# Mutations in an antibody Fv directed at a DUF6894 domain-containing protein

The target is a DUF6894 domain-containing protein from Sphingomonas sp. BK235.

Target sequence: MALRFFHLRGVDEVLDQTGCEVDGLDIVRSTALRAARDVMSGDVREGKLDLRLRIDVETQDGAVIYSLPFARAISLFKNAEAA

Starting Fv (heavy chain H: and light chain L:, each numbered sequentially): VH: EVKLEESGAELVRPGASVTLSCAASGYKFKNLIMHWVKQPPVGGLEWIGTLNARLSITAYNQNFKGRATLTADKSSSTAYMELRSLTSEDSAVYYCTRIKDTKDPRPYRASFNYWGQGTSVTVSS VL: DIQMTQSPSSLSASLGGKVTITCQSSQDIGKSLGWYQHKPGKGPRLLIHYASTLQPDIPSRFSGSGSGRDYSFSISNLEPEDTATYYCLQGYSSEFTFGAGTKLELK

Folding the sequences together gives this model.
Amino acid sequence: MALRFFHLRGVDEVLDQTGCEVDGLDIVRSTALRAARDVMSGDVREGKLDLRLRIDVETQDGAVIYSLPFARAISLFKNAEAA
Amino acid sequence: EVKLEESGAELVRPGASVTLSCAASGYKFKNLIMHWVKQPPVGGLEWIGTLNARLSITAYNQNFKGRATLTADKSSSTAYMELRSLTSEDSAVYYCTRIKDTKDPRPYRASFNYWGQGTSVTVSS
Amino acid sequence: DIQMTQSPSSLSASLGGKVTITCQSSQDIGKSLGWYQHKPGKGPRLLIHYASTLQPDIPSRFSGSGSGRDYSFSISNLEPEDTATYYCLQGYSSEFTFGAGTKLELK
């Protein structure tokens, strides 16, 4: 178990002030994935989806050990448009 | 002016549940993080838990894990704490509190800047 | 979790005097420690963060120091409004821990 901080970064920044205890890198990745999707879910309700954002996971010393861009947290399917 | 407005006093029976609210106004916090603290009539302050509502991440004091549930309504800027299976030992004043928005949160983790006025909960048989 | 041992549990002191309160943590907390004043009927008030940094609008007669596991808080030139309970809070671990508190009374 180690304390990890899950920051929202990119064109906007919301820093995790508390962190949470996670047990290993697999849990770090799944937690970051859920956090990214929860942010996107809330933003979609407001008519926004900004894939320039990411979740950065930091240790207590400030080292980034994992980074999840929002674009890698979901799959987008769009209609092709003719020019 | 930053204001954290807590719900009114509660008188409840043992075994019941209560839900307390804390509404933020006067400032738009970028972080959506709320902490909850217990002040019993005898004894000292005890941290209950924290909700990061933006990321849907919670942390709980193990004394309250399984009995406390922290939630929020972003549209009304209101945080909630539900306490279940109340006993006389849960009679206390309950505070909500927040840390200022900062660019580096690490040195400010113990810096609870804004506090509600407290909600008194009395559990009596 | 981290235990916080706060001493003393109560103090009685004279106006104009000085008091010192200590908190000892069960492990190194890297100065992740705040000091709070709590009066009946009001929410706690943050006085000092990061062990030694005074909050805006808090008089300089309040001070904090320490590192590692050992932290001190002092009030000099005691005034009647300093009657309160004082708490340390560690914010190093995933669970936040208050000290047990120190009741300060003035004569």

All structures and all effects of mutation described here are computed predictions, not measurements.

## H:Pro105Gly

After H:Pro105Gly, the binder likely binds as before. In CDR-H3, the proline lies against target Leu15, Asp16 and Gln17, whereas glycine only grazes Leu15. New contacts elsewhere, from H:Asn31 to target Val14 and from the H:Ser56 backbone to target Arg34, may offset the loss. Proline is retained.

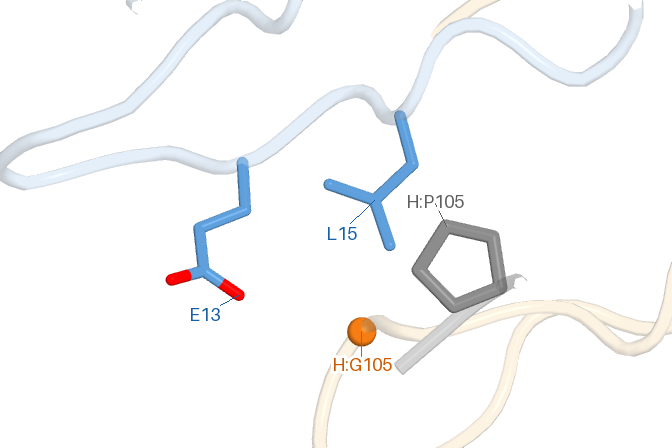
H:Pro105Gly near target Glu13 and Leu15, with the old binder laid onto the new pose and the old side chain gray, the new orange and the target blue. In every panel, a dashed line is a polar contact in that particular model; the description keeps to bonds found in a majority of the models.

## H:Arg109Tyr and L:Ser94Tyr

Together, H:Arg109Tyr and L:Ser94Tyr leave the predicted hold on the target looser than in the parent sequence, the best design so far. The CDR-H3 arginine rests against target Phe5 and Thr18 and hydrogen-bonds to the backbone of Gln17 and Thr18, while the CDR-L3 serine touches target Glu21. The variant cannot be placed reliably, so the tyrosines' contacts are unknown. Neither mutation can be blamed individually, and both are dropped.

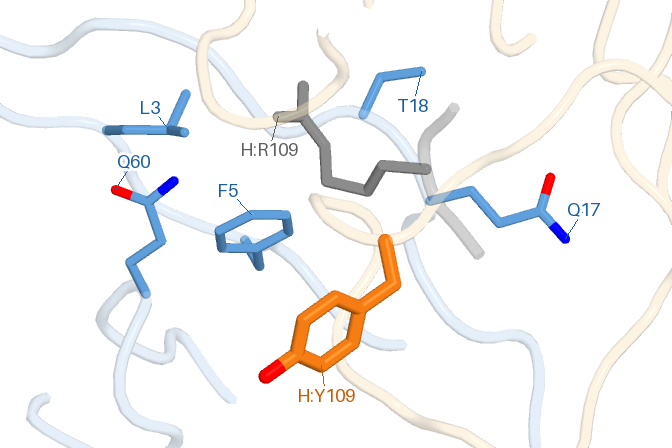
H:Arg109Tyr, laid onto the parent's pose, with target Phe5, Gln17 and Thr18.

## L:Tyr92Gly

As a result of L:Tyr92Gly, predicted affinity is neither gained nor lost. This CDR-L3 tyrosine leans on target Gln60 and hydrogen-bonds to it through its own backbone. Glycine gives up both interactions and merely brushes target Leu3, while H:Asn31 meets target Val14 and H:Arg54 gains a salt bridge to target Asp12. The ring appears dispensable, but the parent sequence stands.

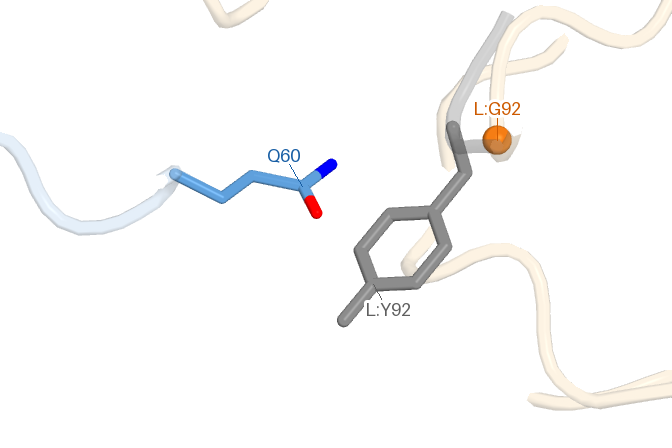
L:Tyr92Gly beside target Gln60.

## L:Ser93Lys

Following L:Ser93Lys, the target is expected to be bound as well as by the parent sequence. The serine makes no lasting contact, and lysine only skims target Leu3 and Glu21. No salt bridge forms with the glutamate, which may be why the added charge brings nothing. Serine stays.

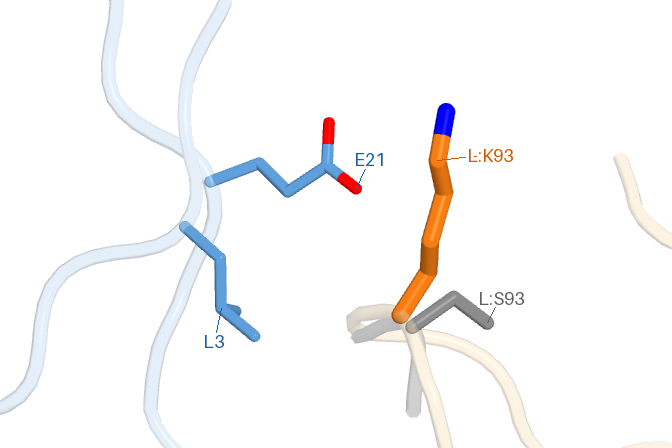
L:Ser93Lys with target Leu3 and Glu21.

## H:Leu55Val

In the H:Leu55Val variant, the modelled interaction is preserved. The CDR-H2 leucine sits against target Phe6 and Ala35; the shorter valine keeps only Ala35, and H:Asn31 picks up target Val14. Reaching Phe6 seems to matter little in this setting, and the mutation is not adopted.

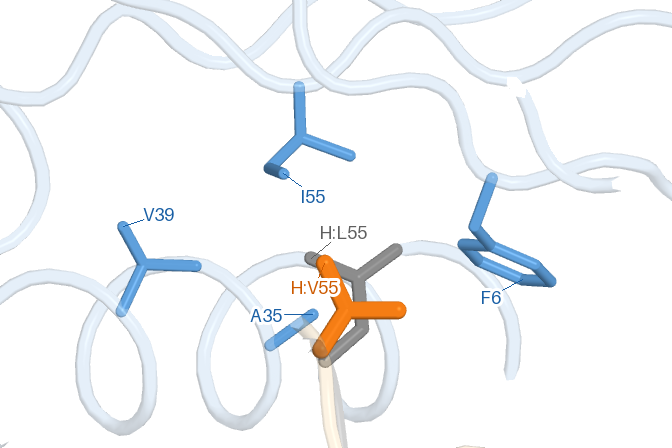
H:Leu55Val among target Phe6, Ala35, Val39 and Ile55.

## H:Thr50Val

The complex bearing H:Thr50Val is likely no different in strength from that of the parent sequence. Valine replaces a hydroxyl with a methyl of similar size, and both residues press against target Thr18 from CDR-H2. H:Asn31 again meets target Val14. Polarity alone seems unimportant here, and threonine remains.

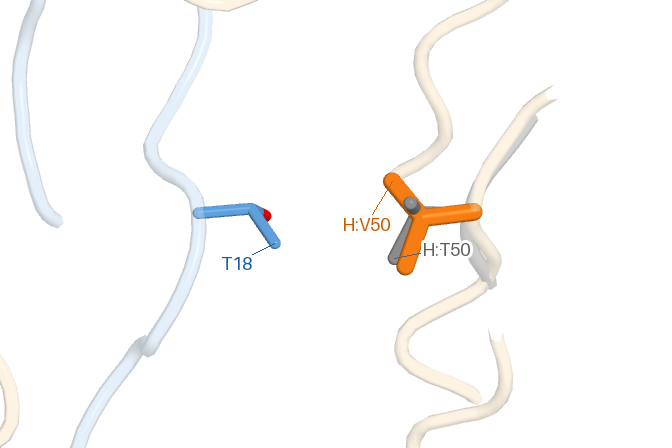
H:Thr50Val facing target Thr18.

## L:Tyr92Asn

After L:Tyr92Asn, the binder probably binds much as it did. The backbone hydrogen bond to target Gln60 survives, and a side-chain hydrogen bond replaces the ring's packing. The exchange appears even, and it is not carried forward.

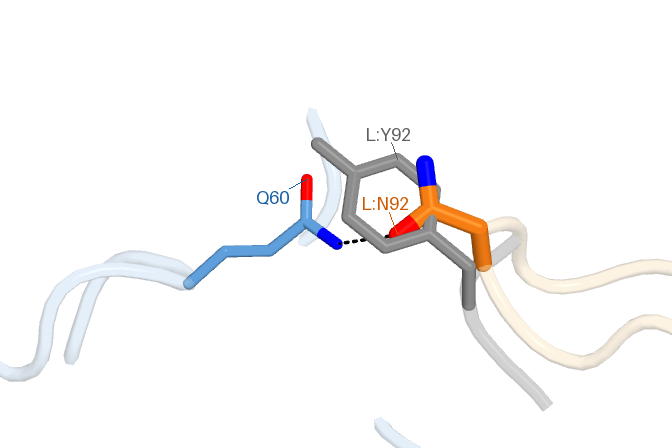
L:Tyr92Asn next to target Gln60.

## L:Ser94Val

L:Ser94Val leaves the predicted hold as it was. Valine touches target Glu21 just as serine does, and the H:Ser56 backbone gains a hydrogen bond to target Arg34. A charged neighbour presumably offers a small hydrophobic group little reward. The parent sequence is unchanged.

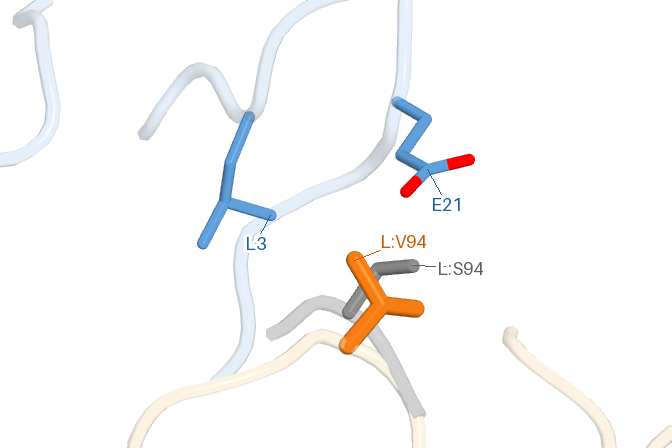
L:Ser94Val with target Leu3 and Glu21.

## L:Tyr92Phe

With L:Tyr92Phe, computed affinity neither rises nor falls. Removing the hydroxyl preserves both the packing against target Gln60 and the backbone hydrogen bond. Since glycine and asparagine also serve, this position seems to ask little of its side chain. Tyrosine is kept.

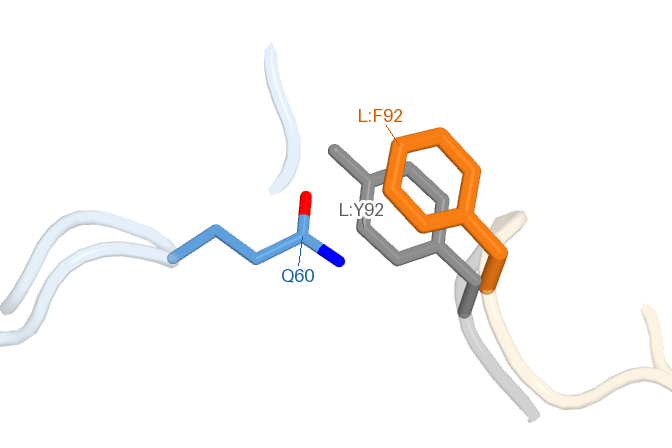
L:Tyr92Phe against target Gln60.

## H:Ile33Leu

Following H:Ile33Leu, the target should be bound about as well as before, according to the prediction. Either isomer supports target Gln17 from CDR-H1. Contacts appear from H:Asn31, H:Arg54 and H:Leu55 to target Val14, Asp12 and Asp16, respectively, but yield no net benefit. Isoleucine stays.

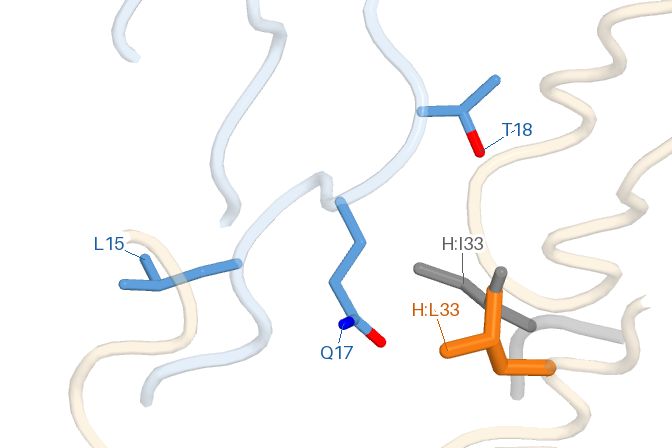
H:Ile33Leu near target Leu15, Gln17 and Thr18.

## H:Thr50Ser

In the H:Thr50Ser variant, the predicted interaction is strengthened. Threonine presses against target Thr18, whereas serine, a methyl group smaller, scarcely reaches it. The contacts alone do not explain the gain, though relief of crowding would fit the neutral result for the threonine-sized valine. This variant becomes the parent sequence.

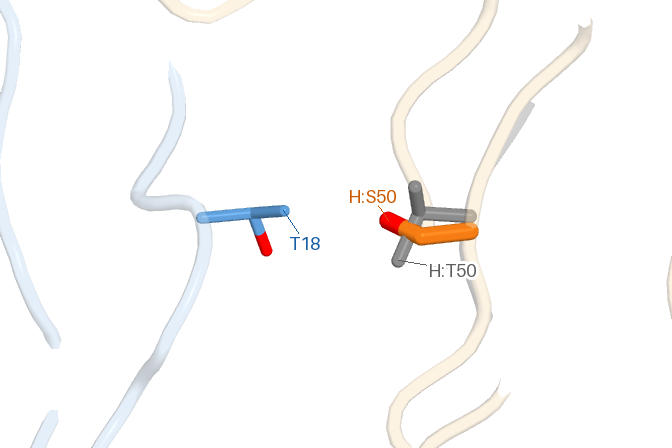
H:Thr50Ser opposite target Thr18.

## H:Ser50Arg

The complex bearing H:Ser50Arg is likely looser than that of the new parent sequence. Where serine hardly meets target Thr18, arginine lies against it and hydrogen-bonds to both Thr18 and the Gly19 backbone; H:Asn31 also reaches target Gln17. However, H:Arg54 loses its salt bridge to target Asp43, and H:Ser56 and H:Arg106 part from target Asp38 and Gly62. Bulk here plausibly disturbs the wider fit, so serine is retained.

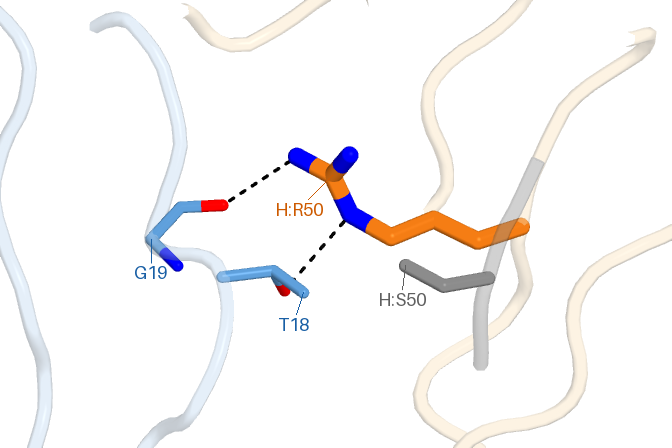
H:Ser50Arg with target Thr18 and Gly19.

## H:Ile57Lys

After H:Ile57Lys, the binder likely binds far more tightly. In the parent sequence, this CDR-H2 isoleucine contacts target Phe6. Lysine instead runs alongside target Asp16, forms a salt bridge with it, and hydrogen-bonds to Thr18 and the Gly19 backbone. Its flexible chain and charged amine seem well matched to this acidic, polar loop.

Neighbouring residues also engage the loop: H:Asn52 hydrogen-bonds to the target Leu15 backbone, H:Leu55 meets Asp16, and H:Ala59 meets Thr18. These gains apparently outweigh the contacts lost from H:Leu55, H:Ser56 and L:Phe96 to target Ala35, Asp38 and Thr18, respectively. The mutation is carried forward.

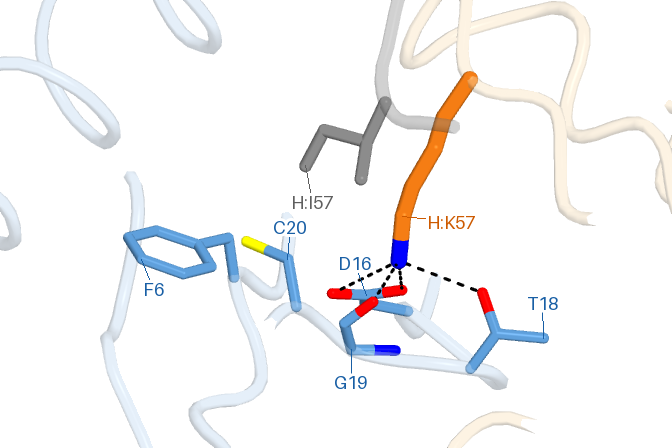
H:Ile57Lys with target Phe6, Asp16, Thr18 and Gly19.

## H:Ile99Val and H:Asn113Asp

H:Ile99Val and H:Asn113Asp together loosen the predicted hold. Valine, like isoleucine, touches target Gln17, and H:113 has no stable contact in either form. Hydrogen bonds from H:His35 to target Gln17 and from H:Asn52 to the target Leu15 backbone disappear, although H:Arg109 engages Gln17 and H:Lys30 pairs with target Glu46. The lost bonds may account for the decline, but the two CDR-H3 mutations cannot be separated, and both are discarded.

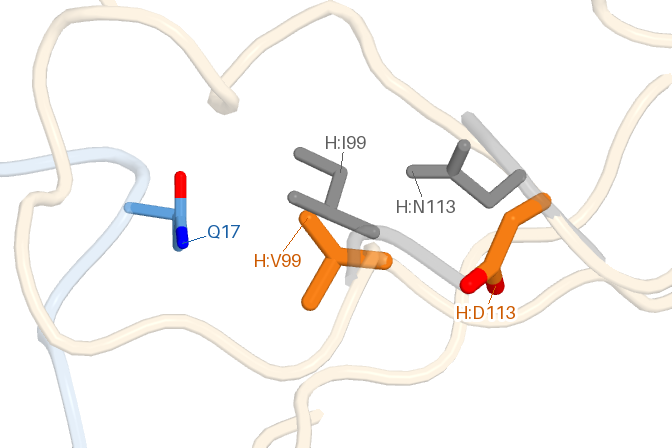
H:Ile99Val and H:Asn113Asp, shown with target Gln17.

## H:Arg54Gln and L:Ser94Tyr

As a result of H:Arg54Gln and L:Ser94Tyr, much predicted affinity is lost. The CDR-H2 arginine lies against target Leu8 and Val14 and forms salt bridges with Asp12 and Asp43; neutral glutamine touches only Val39. At L:94, serine's faint contact with target Leu3 and Thr18 gives way to tyrosine resting on Leu3. H:Asn52 and H:Leu55 also release target Leu15 and Asp16.

Loss of the salt bridges is a plausible cause, but the tyrosine occurs in another unfavourable pair and is never tested alone. Neither mutation is kept.

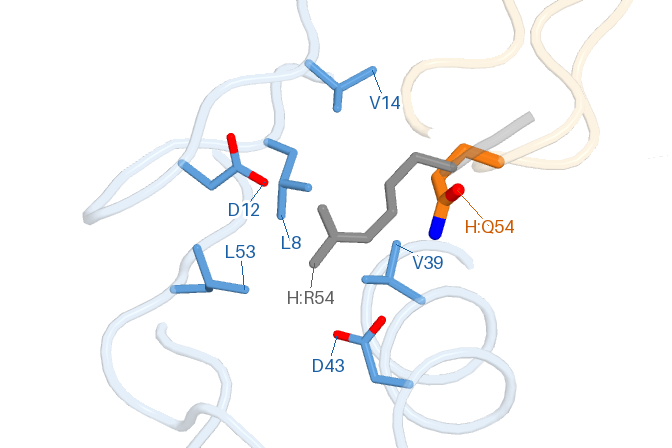
H:Arg54Gln among target Leu8, Asp12, Val14, Val39 and Asp43.

## H:Leu55Ile

Following H:Leu55Ile, the target is expected to be bound less well. Leucine now lies against target Val14 and Asp16, whereas isoleucine faces the helix residues Ala35 and Val39. L:Phe96 regains target Thr18, but H:Asn52 loses its bond to the Leu15 backbone. Valine, also β-branched, is tolerated before H:Lys57 is introduced, so the cost probably reflects leucine's newer role against the loop. Leucine remains.

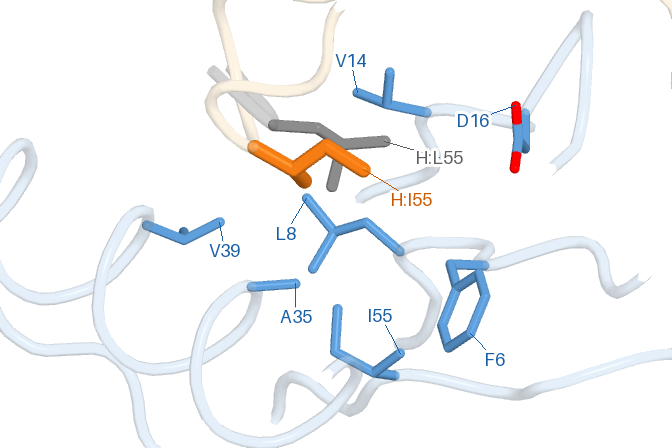
H:Leu55Ile with target Val14, Asp16, Ala35 and Val39.

## H:Met34Ile and H:Ser56Arg

In the variant combining H:Met34Ile and H:Ser56Arg, the modelled interaction is strengthened. H:34, in CDR-H1, has no persistent target contact before or after. At H:56, serine only brushes target Asp38, while arginine rests against it. Framework residue H:Lys74 reaches target Glu46, and H:Asn31 leaves target Val14. A long cationic side chain may suit this acidic helix, although it forms no salt bridge with Asp38 and an indirect effect of H:Ile34 cannot be excluded. Both mutations enter the parent sequence.

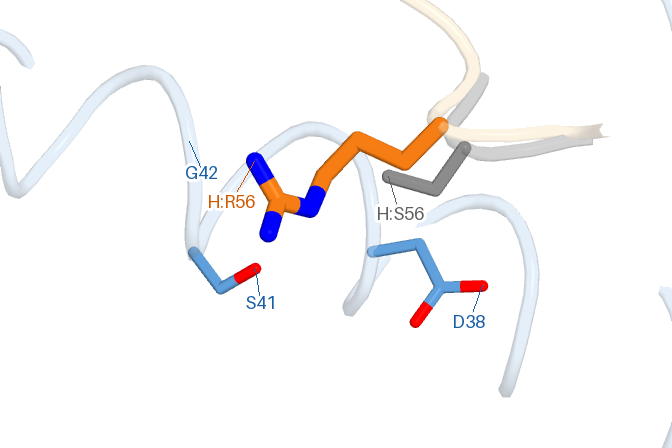
H:Ser56Arg beside target Asp38, Ser41 and Gly42.

## L:Tyr92Asn and L:Ser93Lys

The complex bearing L:Tyr92Asn and L:Ser93Lys is likely as stable as that of the parent sequence. Asparagine again keeps the backbone bond to target Gln60 and trades packing for a hydrogen bond. Serine grazes target Leu3, and lysine extends this only faintly to Thr18 and Glu21, while H:Arg109 meets Gln60. Neutral together as they are singly, the mutations are not adopted.

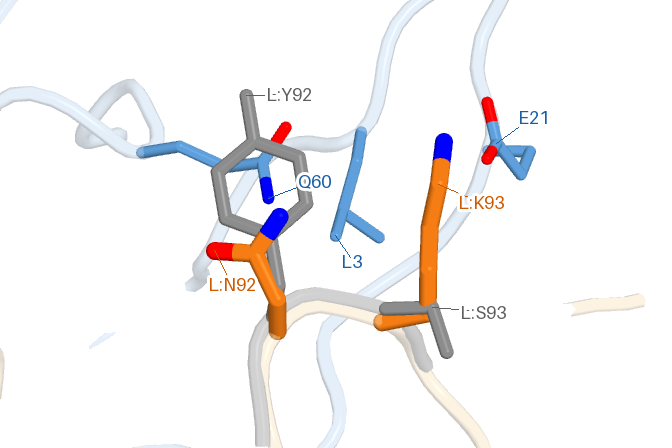
L:Tyr92Asn and L:Ser93Lys with target Leu3, Glu21 and Gln60.

## The resulting design

The best design carries H:Met34Ile, H:Thr50Ser, H:Ser56Arg and H:Ile57Lys. Its interface is modelled with confidence, and it is predicted to bind far better than the starting Fv.

Final sequence: VH: EVKLEESGAELVRPGASVTLSCAASGYKFKNLIIHWVKQPPVGGLEWIGSLNARLRKTAYNQNFKGRATLTADKSSSTAYMELRSLTSEDSAVYYCTRIKDTKDPRPYRASFNYWGQGTSVTVSS VL: DIQMTQSPSSLSASLGGKVTITCQSSQDIGKSLGWYQHKPGKGPRLLIHYASTLQPDIPSRFSGSGSGRDYSFSISNLEPEDTATYYCLQGYSSEFTFGAGTKLELK

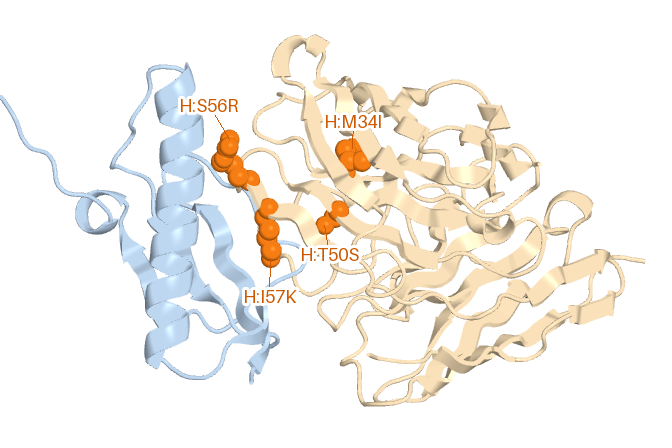
The whole final complex, with the target pale blue, the binder pale orange and the side chains that differ from the start as orange spheres.

## What the target asks of a binder

The predictions favor a heavy chain that grips the target loop from Asp12 to Gly19 and presents positive charge to the nearby acidic helix. The clearest preferences, each isolated by a single mutation, are lysine at H:57 for Asp16, Thr18 and Gly19, a small serine at H:50 opposite Thr18, and, once that lysine is present, leucine over isoleucine at H:55. Paired mutations suggest, less firmly, arginine at H:54 between Asp12 and Asp43, and arginine at H:56 against Asp38, accompanied by H:Ile34.

In the final model, aliphatic H:Ile33 and H:Ile99 and hydrogen-bonding H:His35 surround target Gln17, while H:Lys30 and H:Lys74 pair with target Asp12 and Glu46. The bond from H:Asn52 to the target Leu15 backbone seems worth protecting, since each variant that loses it is predicted to bind more weakly.

The predictions disfavor bulk at H:50, even when it adds local hydrogen bonds, and counsel caution over replacing H:Arg54 or H:Arg109, placing tyrosine at L:94, or combining H:Val99 with H:Asp113. L:92 and L:93 tolerate the substitutions tried but offer no predicted gain.